The target is a colicin D domain-containing protein from Pseudomonas, possibly a single domain of it: VALSFCGRPVYVMLSSPLDSGIFTRKQLLKKYQSHADDFGFAGRNANNTTLAEFRDKILEHLGLPSTIEKGVYHRYQGSKVFYNPDTNIVVVIKEDGMFLSGWYLEPGSKQEKNYFENEVL

The starting binder is a nanobody: EVQLVESGGGLVQAGGSLRLFCAASGFTISDNNMAWLRQAPGKRREWVALIFVAGLKTYADSVKDRFTISRDNAKNTVSLQMNSLKPEDTAIYFCARLRGSEFDLWGQGTQVTVSS

Modelled complex:
């Protein structure tokens, strides 16, 4: 159902708060501070707007047809890695389904090699 | 013309089960993040279950282990199996497509009523 403001449909009640779905604000903030540059946020301070945009980038990654589930993150037993070969971005989801982290898998790095060879980040 | 149509709602006694279906036309379910949401009387619409393109499924805490989201690519549908239903699950259930952080396409909703 759409509600109209100034003649345009608006889904006012549909915006997700940062603590919803597979995200918490706390985890988004923590991983923004360590990895947001990999998602295009270089030089942009963490705030509610940039954290929502960061969340959007993670959701976009998870929704791309070329993103595949492959491997685990060694520090989190039962984790799932969602890798996109077009962007070389990985997103890690915990066993309980919650967002853990994401980053650019640097070409030629030891981590990239290990991931491609052994399916372990 | 892009649309979602829900079906399968009804009246069920507490402890019972229902399966909801959502049929998509004008786009391919498996290429999109899909969700079930619900709205109880007097309450805000709340997220219930998501299925991502890559196959990840996730659930609200209140329904975890009782509800299962699935998709059937041949029928271009997403479904919600609801087990161990409680009166608190009474709501209109909506199928929706997630683009970015927003639900940009909604079905009409299907009523689920769980009696004591």
């Amino acid at each position: 159902v759409a509600l109209s403001f100034c003649g345009r449909p608006v889904y006012v009640m549909l915006s997700s708060p940062l603590d919803s779905g597979i995200f918490t604000r706390k985890q988004l903030l923590k991983k923004y501070q360590s990895h947001a540059d990999d998602f295009g946020f270089a030089g942009r301070n963490a705030n509610n707007t940039t954290l929502a945009e960061f969340r959007d980038k993670i959701l976009e990654h998870l929704g791309l047809p070329s993103t595949i589930e492959k491997g685990v993150y060694h520090r989190y037993q039962g984790s799932k890695v969602f890798y996109n070969p077009d962007t070389n971005i990985v997103v890690v989801i915990k066993e309980d389904g919650m967002f853990l982290s994401g980053w650019y898998l640097e070409p030629g790095s030891k981590q990239e090699k290990n991931y491609f060879e052994n399916e372990v980040l | 013309e892009v649309q979602l149509v829900e079906s399968g709602g009804g009246l069920v006694q507490a402890g019972g089960s229902l399966r909801l279906f959502c049929a998509a036309s004008g786009f391919t379910i498996s290429d999109n993040n899909m969700a079930w949401l619900r709205q109880a009387p007097g309450k805000r619409r709340e997220w219930v279950a998501l299925i991502f393109v890559a196959g990840l499924k996730t659930y609200a805490d209140s329904v975890k282990d009782r509800f299962t989201i699935s998709r059937d690519n041949a029928k271009n549908t997403v479904s919600l199996q609801m087990n161990s239903l409680k009166p608190e699950d009474t709501a209109i259930y909506f199928c929706a497509r997630l683009r970015g952080s927003e639900f940009d396409l909604w079905g009409q909703g299907t009523q689920v009523t769980v009696s004591s």

Residues are numbered sequentially along each chain, without an antibody numbering scheme. All structures here are computed, and every effect on binding is a prediction rather than a measurement.

The site joins a helical stretch of the target, including Asp56, Leu59, Leu62 and Gly63, to the loop residue Ile22 and the strand residues Phe82 and Ile93. The binder's CDR2 loop covers the hydrophobic part, while Ser101 in CDR3 hydrogen-bonds to target Asp56. Each variant is built from, and compared with, the best design so far, called the parent.

## Variant 1: F52L

Binder Phe52, in CDR2, rests against target Ile22, Leu59 and Leu62. In the F52L variant, the binder's predicted hold is weaker. No reliable binding arrangement emerges, but leucine probably fills this hydrophobic patch less fully than the ring.

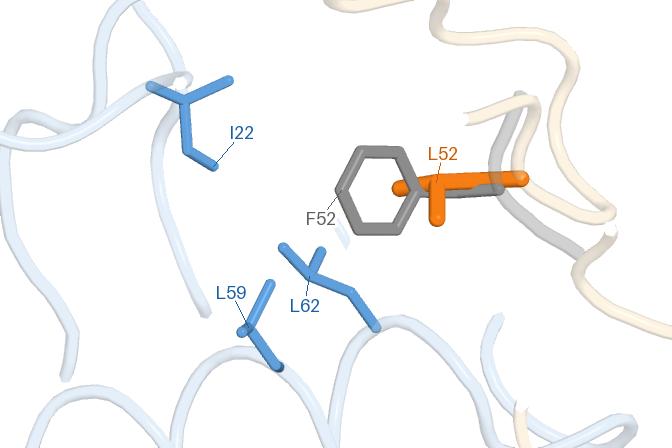
F52L is shown with the old side chain gray, the new one orange, and target Ile22, Leu59 and Leu62 blue. Each close-up shows one of several predicted models, with close polar atoms joined by dashes; a bond that most other predictions lack is treated as absent in the text.

## Variant 2: V53M and A54Y

In CDR2, Val53 lies against target Gly63, and Ala54 against target Thr67 and Phe82. Together, the mutations greatly decrease predicted affinity. The binder's placement becomes uncertain. Larger side chains may crowd this close approach, though neither mutation can be blamed individually.

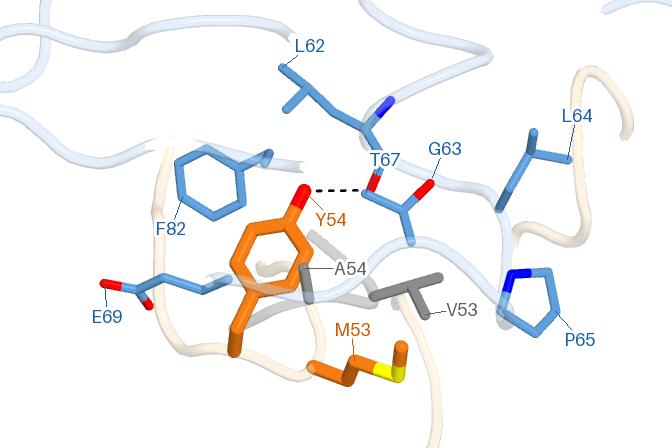
V53M and A54Y appear near target Gly63, Thr67 and Phe82.

## Variant 3: N33Y

Asn33, in CDR1, grazes target Leu59, Leu62 and Gly63. The N33Y variant is predicted to be a far worse binder than the parent. Its contacts cannot be assigned reliably, but there may be too little room for a ring beside the helix.

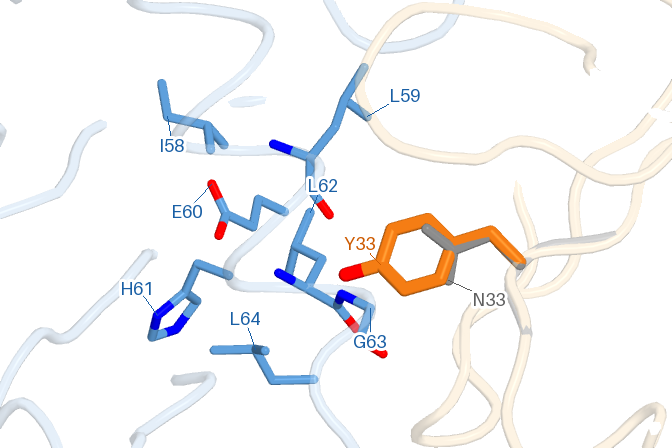
N33Y is overlaid on the parent's pose, near target Leu59, Leu62 and Gly63.

## Variant 4: N33D and A54S

Binder Asn33 skims target Leu59, Leu62 and Gly63, while binder Ala54 meets target Thr67 and Phe82. Under these mutations, computed affinity falls sharply. The model settles on no trustworthy complex. Size changes little, so the cost may come from burying a charge, a hydroxyl or both.

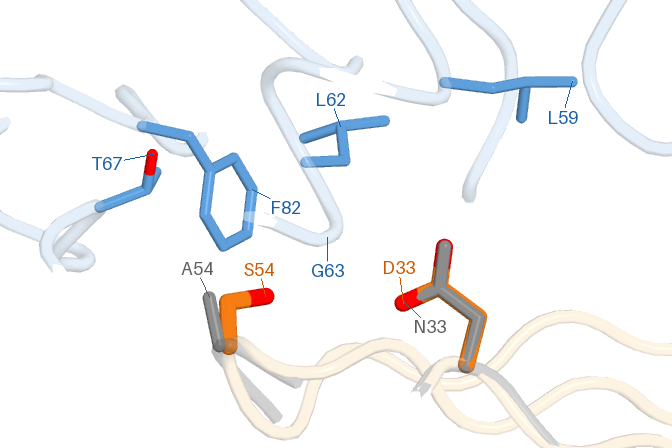
N33D and A54S are overlaid on the parent's pose, with target Leu59, Leu62, Gly63, Thr67 and Phe82.

## Variant 5: L50P

Leu50, in CDR2, makes no consistent contact with the target. With L50P, the binder is expected to grip better, and this variant becomes the parent.

Pro50 only brushes target Ile22, but the binder shifts position. Its Asn33 now hydrogen-bonds to the backbone of target Leu59, its Ala54 forms a backbone-to-backbone hydrogen bond with target Leu62, and its Thr58 reaches target Gly97. The benefit is probably indirect: proline restricts the backbone and may help seat neighboring residues.

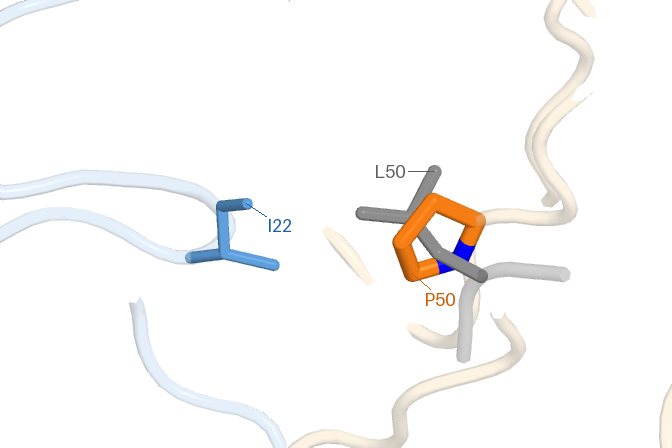
L50P is shown beside target Ile22.

## Variant 6: L98M

Leu98, in CDR3, sits against target Leu59. In the L98M variant, the modelled hold is stronger, and the mutation is carried forward. Met98 touches that leucine only lightly, so the contacts do not explain the gain.

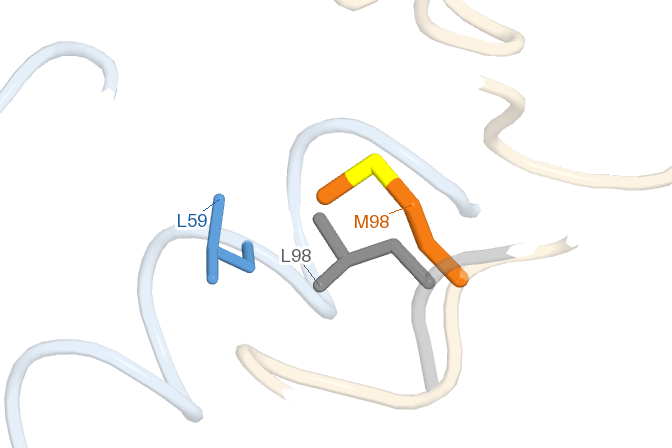
L98M is shown beside target Leu59.

## Variant 7: S101K

In the parent, binder Ser101 lies against target Arg55 and hydrogen-bonds to both Arg55 and Asp56, also engaging the latter through its backbone. The S101K mutation greatly decreases predicted affinity. No dependable pose results. Lysine probably disrupts these short-range bonds and brings a positive charge close to the arginine.

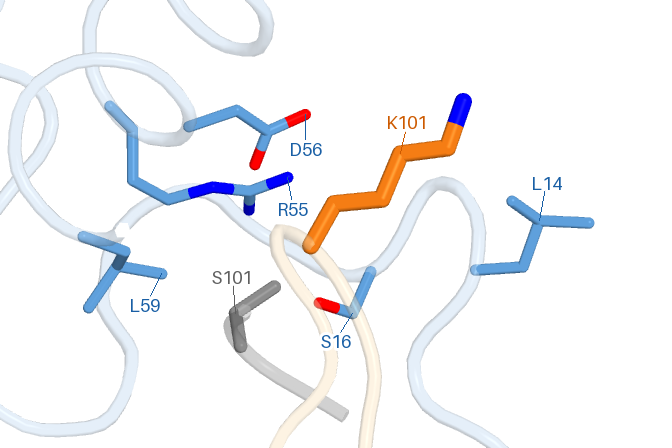
S101K appears among target Ser16, Arg55, Asp56 and Leu59.

## Variant 8: F52L

The parent now carries L50P and L98M, and its Phe52 contacts target Leu59 and Leu62. On this background, the F52L variant is predicted to be a far worse binder. Its placement is again unresolved. Losses in two backgrounds suggest that the patch needs the ring's size or shape as well as hydrophobicity.

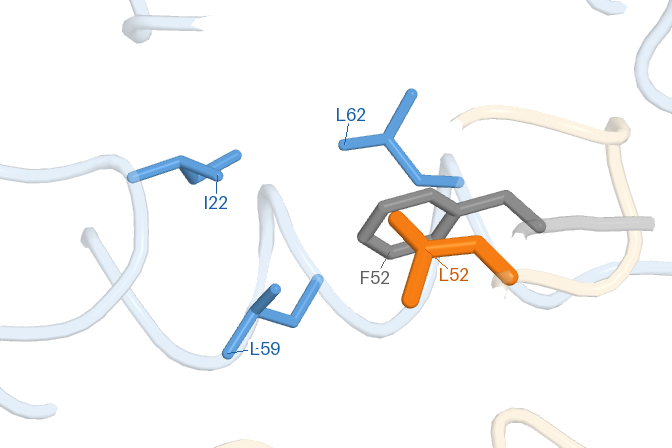
F52L is shown with target Ile22, Leu59 and Leu62.

## Variant 9: I29V

Ile29, in CDR1, has no lasting contact with the target. Under I29V, computed affinity hardly moves, and the parent stays. Val29 is likewise disengaged, which probably explains why trimming one carbon matters little.

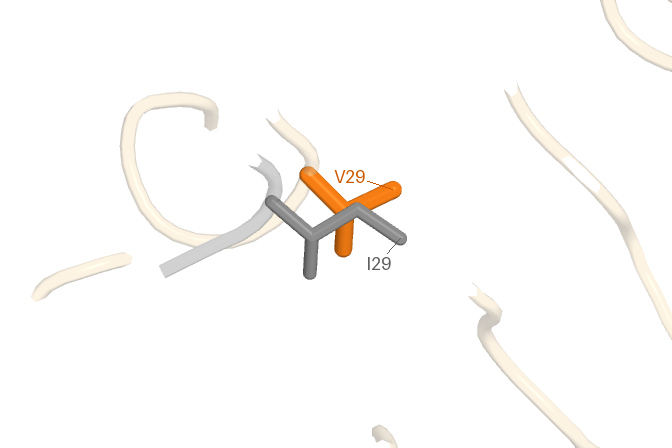
I29V is shown with no target residue near enough to draw.

## Variant 10: N33W

Binder Asn33 now hydrogen-bonds to the backbone of target Leu59. With N33W, the binder is expected to grip far worse. The complex cannot be placed with confidence. As with tyrosine, excess bulk beside the helix is a plausible cause.

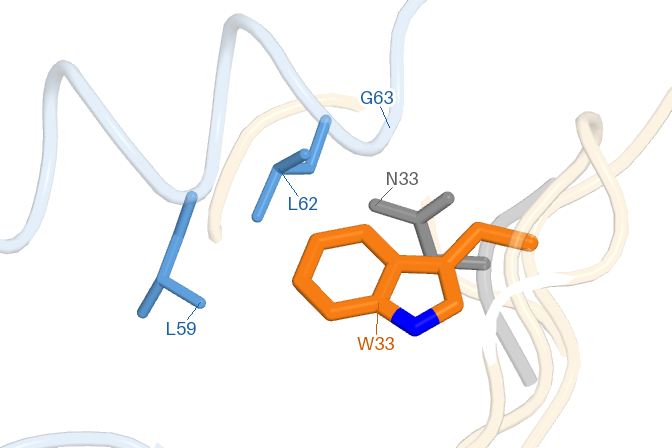
N33W appears beside target Leu59, Leu62 and Gly63.

## Variant 11: D31N

Asp31, in CDR1, makes glancing contact with target Gly63. In the D31N variant, the predicted hold is essentially unchanged, so the parent is kept. Asn31 retains the same faint contact, suggesting that the negative charge contributes little.

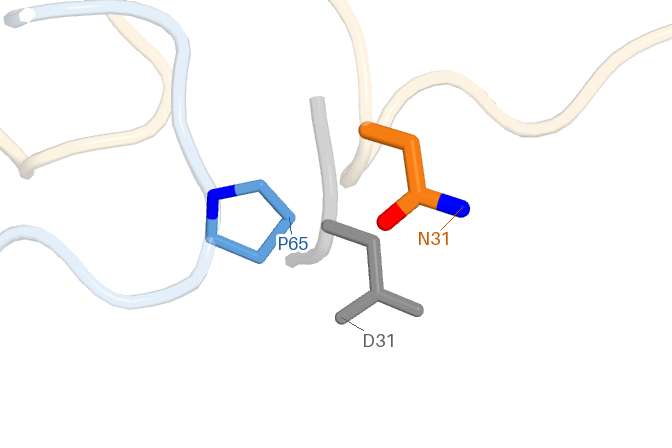
D31N is shown near target Pro65.

## Variant 12: N33K and L56Y

Binder Asn33 bonds to the backbone of target Leu59, and Leu56, in CDR2, nestles against target Phe82 and Ile93. The paired change greatly reduces modelled affinity. The new contacts are uncertain. Either a long, charged lysine by the helix or a bulky tyrosine on the hydrophobic strands could be responsible.

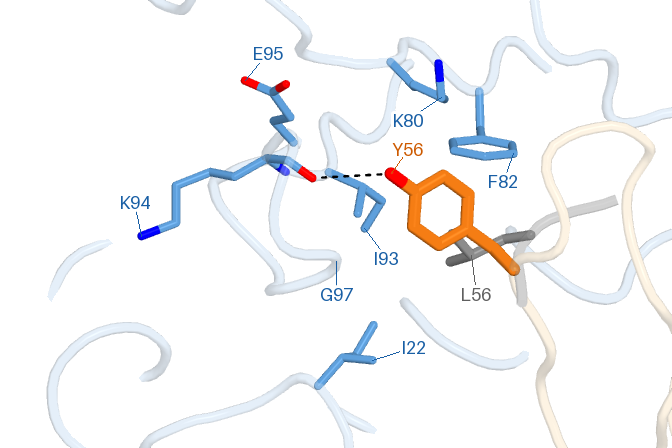
L56Y is shown with target residues including Ile22, Phe82 and Ile93.

## Variant 13: D31R and E102Y

Binder Asp31 brushes target Gly63, while Glu102, in CDR3, has no regular partner on the target. This variant is predicted to be a worse binder than the parent. Arg31 grazes target Pro65, and Tyr102 settles against target Met13. An added contact thus need not improve a design, and these contacts do not reveal which mutation causes the loss.

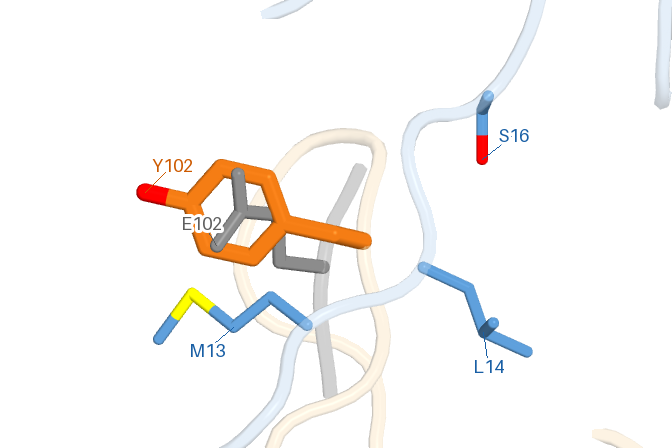
E102Y appears near target Met13, Leu14 and Ser16.

## Variant 14: L56F and T58P

In CDR2, Leu56 contacts target Phe82 and Ile93, and Thr58 contacts target Ile22 and Gly97. Under these mutations, predicted affinity drops steeply.

Phe56 keeps the leucine's partners and adds target Ile22 and Leu62, while Pro58 retains only Ile22. Elsewhere, binder Asn33 loses its hydrogen bond to target Leu59, and binder Ala54 loses its packing against target Leu62. The larger ring, the proline or both may unseat the surrounding interface.

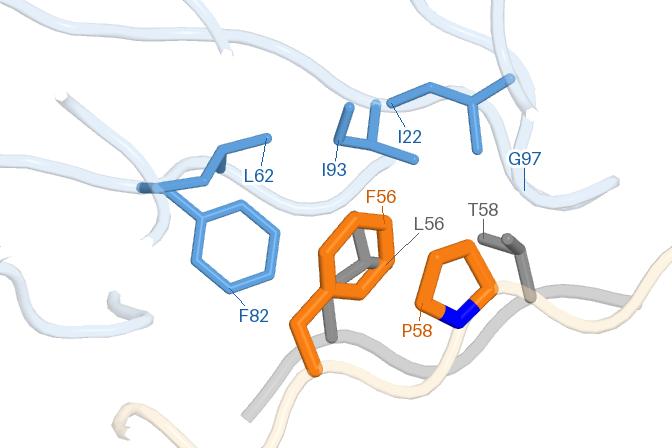
L56F and T58P are shown with target Ile22, Leu62, Phe82, Ile93 and Gly97.

## Variant 15: D31G

Binder Asp31 just reaches target Gly63. With D31G, the modelled grip is about the same, and the parent is retained. Gly31 makes no persistent contact, while binder Glu102 now leans against target Ser15. As D31N also suggests, the aspartate seems dispensable.

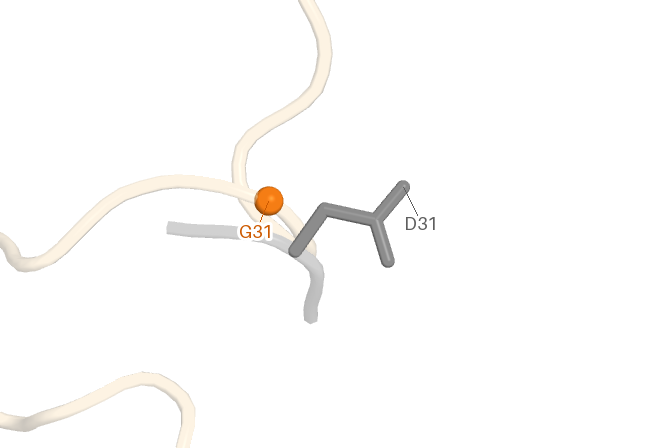
D31G is shown without any target residue in drawing range.

## Variant 16: T58F

Binder Thr58 fits against target Ile22 and Gly97. In the T58F variant, the predicted hold is much weaker. No convincing bound arrangement is found, perhaps because a phenyl ring is too large for the space by these target loops.

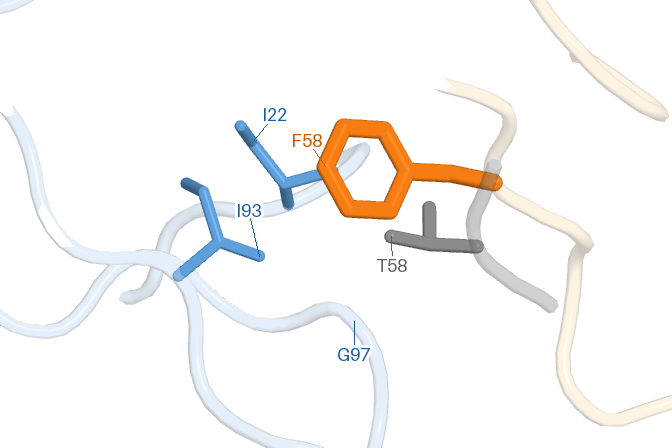
T58F appears beside target Ile22, Ile93 and Gly97.

## Variant 17: R99K and G100L

In CDR3, Arg99 has no stable target contact, and Gly100 lightly touches target Asp56 and Leu59. Together, the mutations increase predicted affinity, and both are kept.

Lys99 remains disengaged, while Leu100 lies against target Asp56 and Glu60, plausibly covering the carbon portions of these acidic residues. That packing may explain the gain, but neither mutation is tested alone. The improvement comes even though binder Asn33 loses its hydrogen bond to target Leu59, and the backbone of binder Ser101 loses its bond to target Asp56.

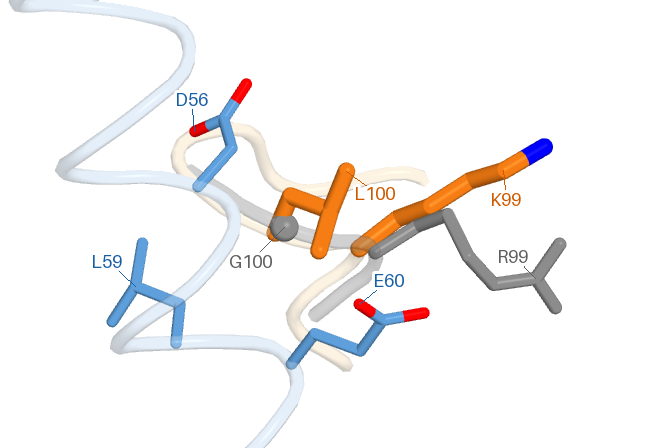
R99K and G100L are shown with target Asp56, Leu59 and Glu60.

## What the predictions favor

The best design carries L50P, L98M, R99K and G100L. Its interface is modelled with confidence, and it is predicted to bind far better than the starting nanobody.

Its sequence is: EVQLVESGGGLVQAGGSLRLFCAASGFTISDNNMAWLRQAPGKRREWVAPIFVAGLKTYADSVKDRFTISRDNAKNTVSLQMNSLKPEDTAIYFCARMKLSEFDLWGQGTQVTVSS

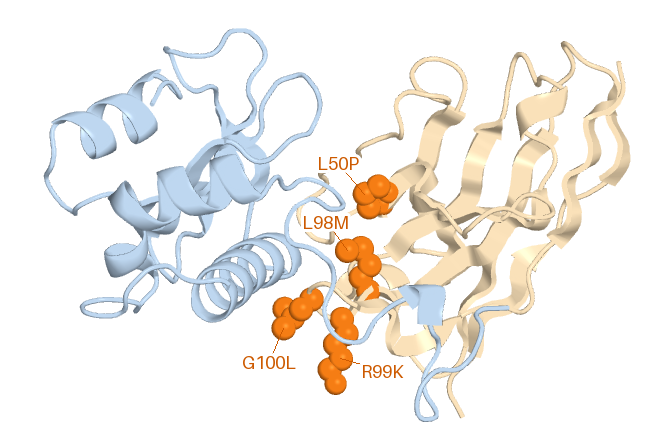
The final complex shows the target in pale blue and the binder in pale orange, with side chains that differ from the start as orange spheres.

The predictions favor a closely fitted CDR2. Aromatic Phe52 covers target Leu59 and Leu62, and aliphatic Leu56 meets target Phe82 and Ile93. Compact residues complete the fit: Val53 against target Gly63, Thr58 against target Ile22 and Gly97, and Ala54 against target Leu62, Thr67 and Phe82, with a backbone hydrogen bond to Leu62. Proline at binder position 50 appears to help seat this surface.

In CDR3, they favor methionine at 98, leucine at 100 (tested only alongside Lys99), and small, polar Ser101, which ends up hydrogen-bonding to target Arg55 and, through its backbone, to target Ser16.

On the binder, the predictions disfavor leucine at 52, large rings at 33 or 58, and lysine at 101. Charge at 33 and extra bulk at 53, 54 or 56 also look unfavorable, though that evidence comes only from paired mutations. Binder positions 29 and 31 tolerate the single mutations tried, with no predicted gain.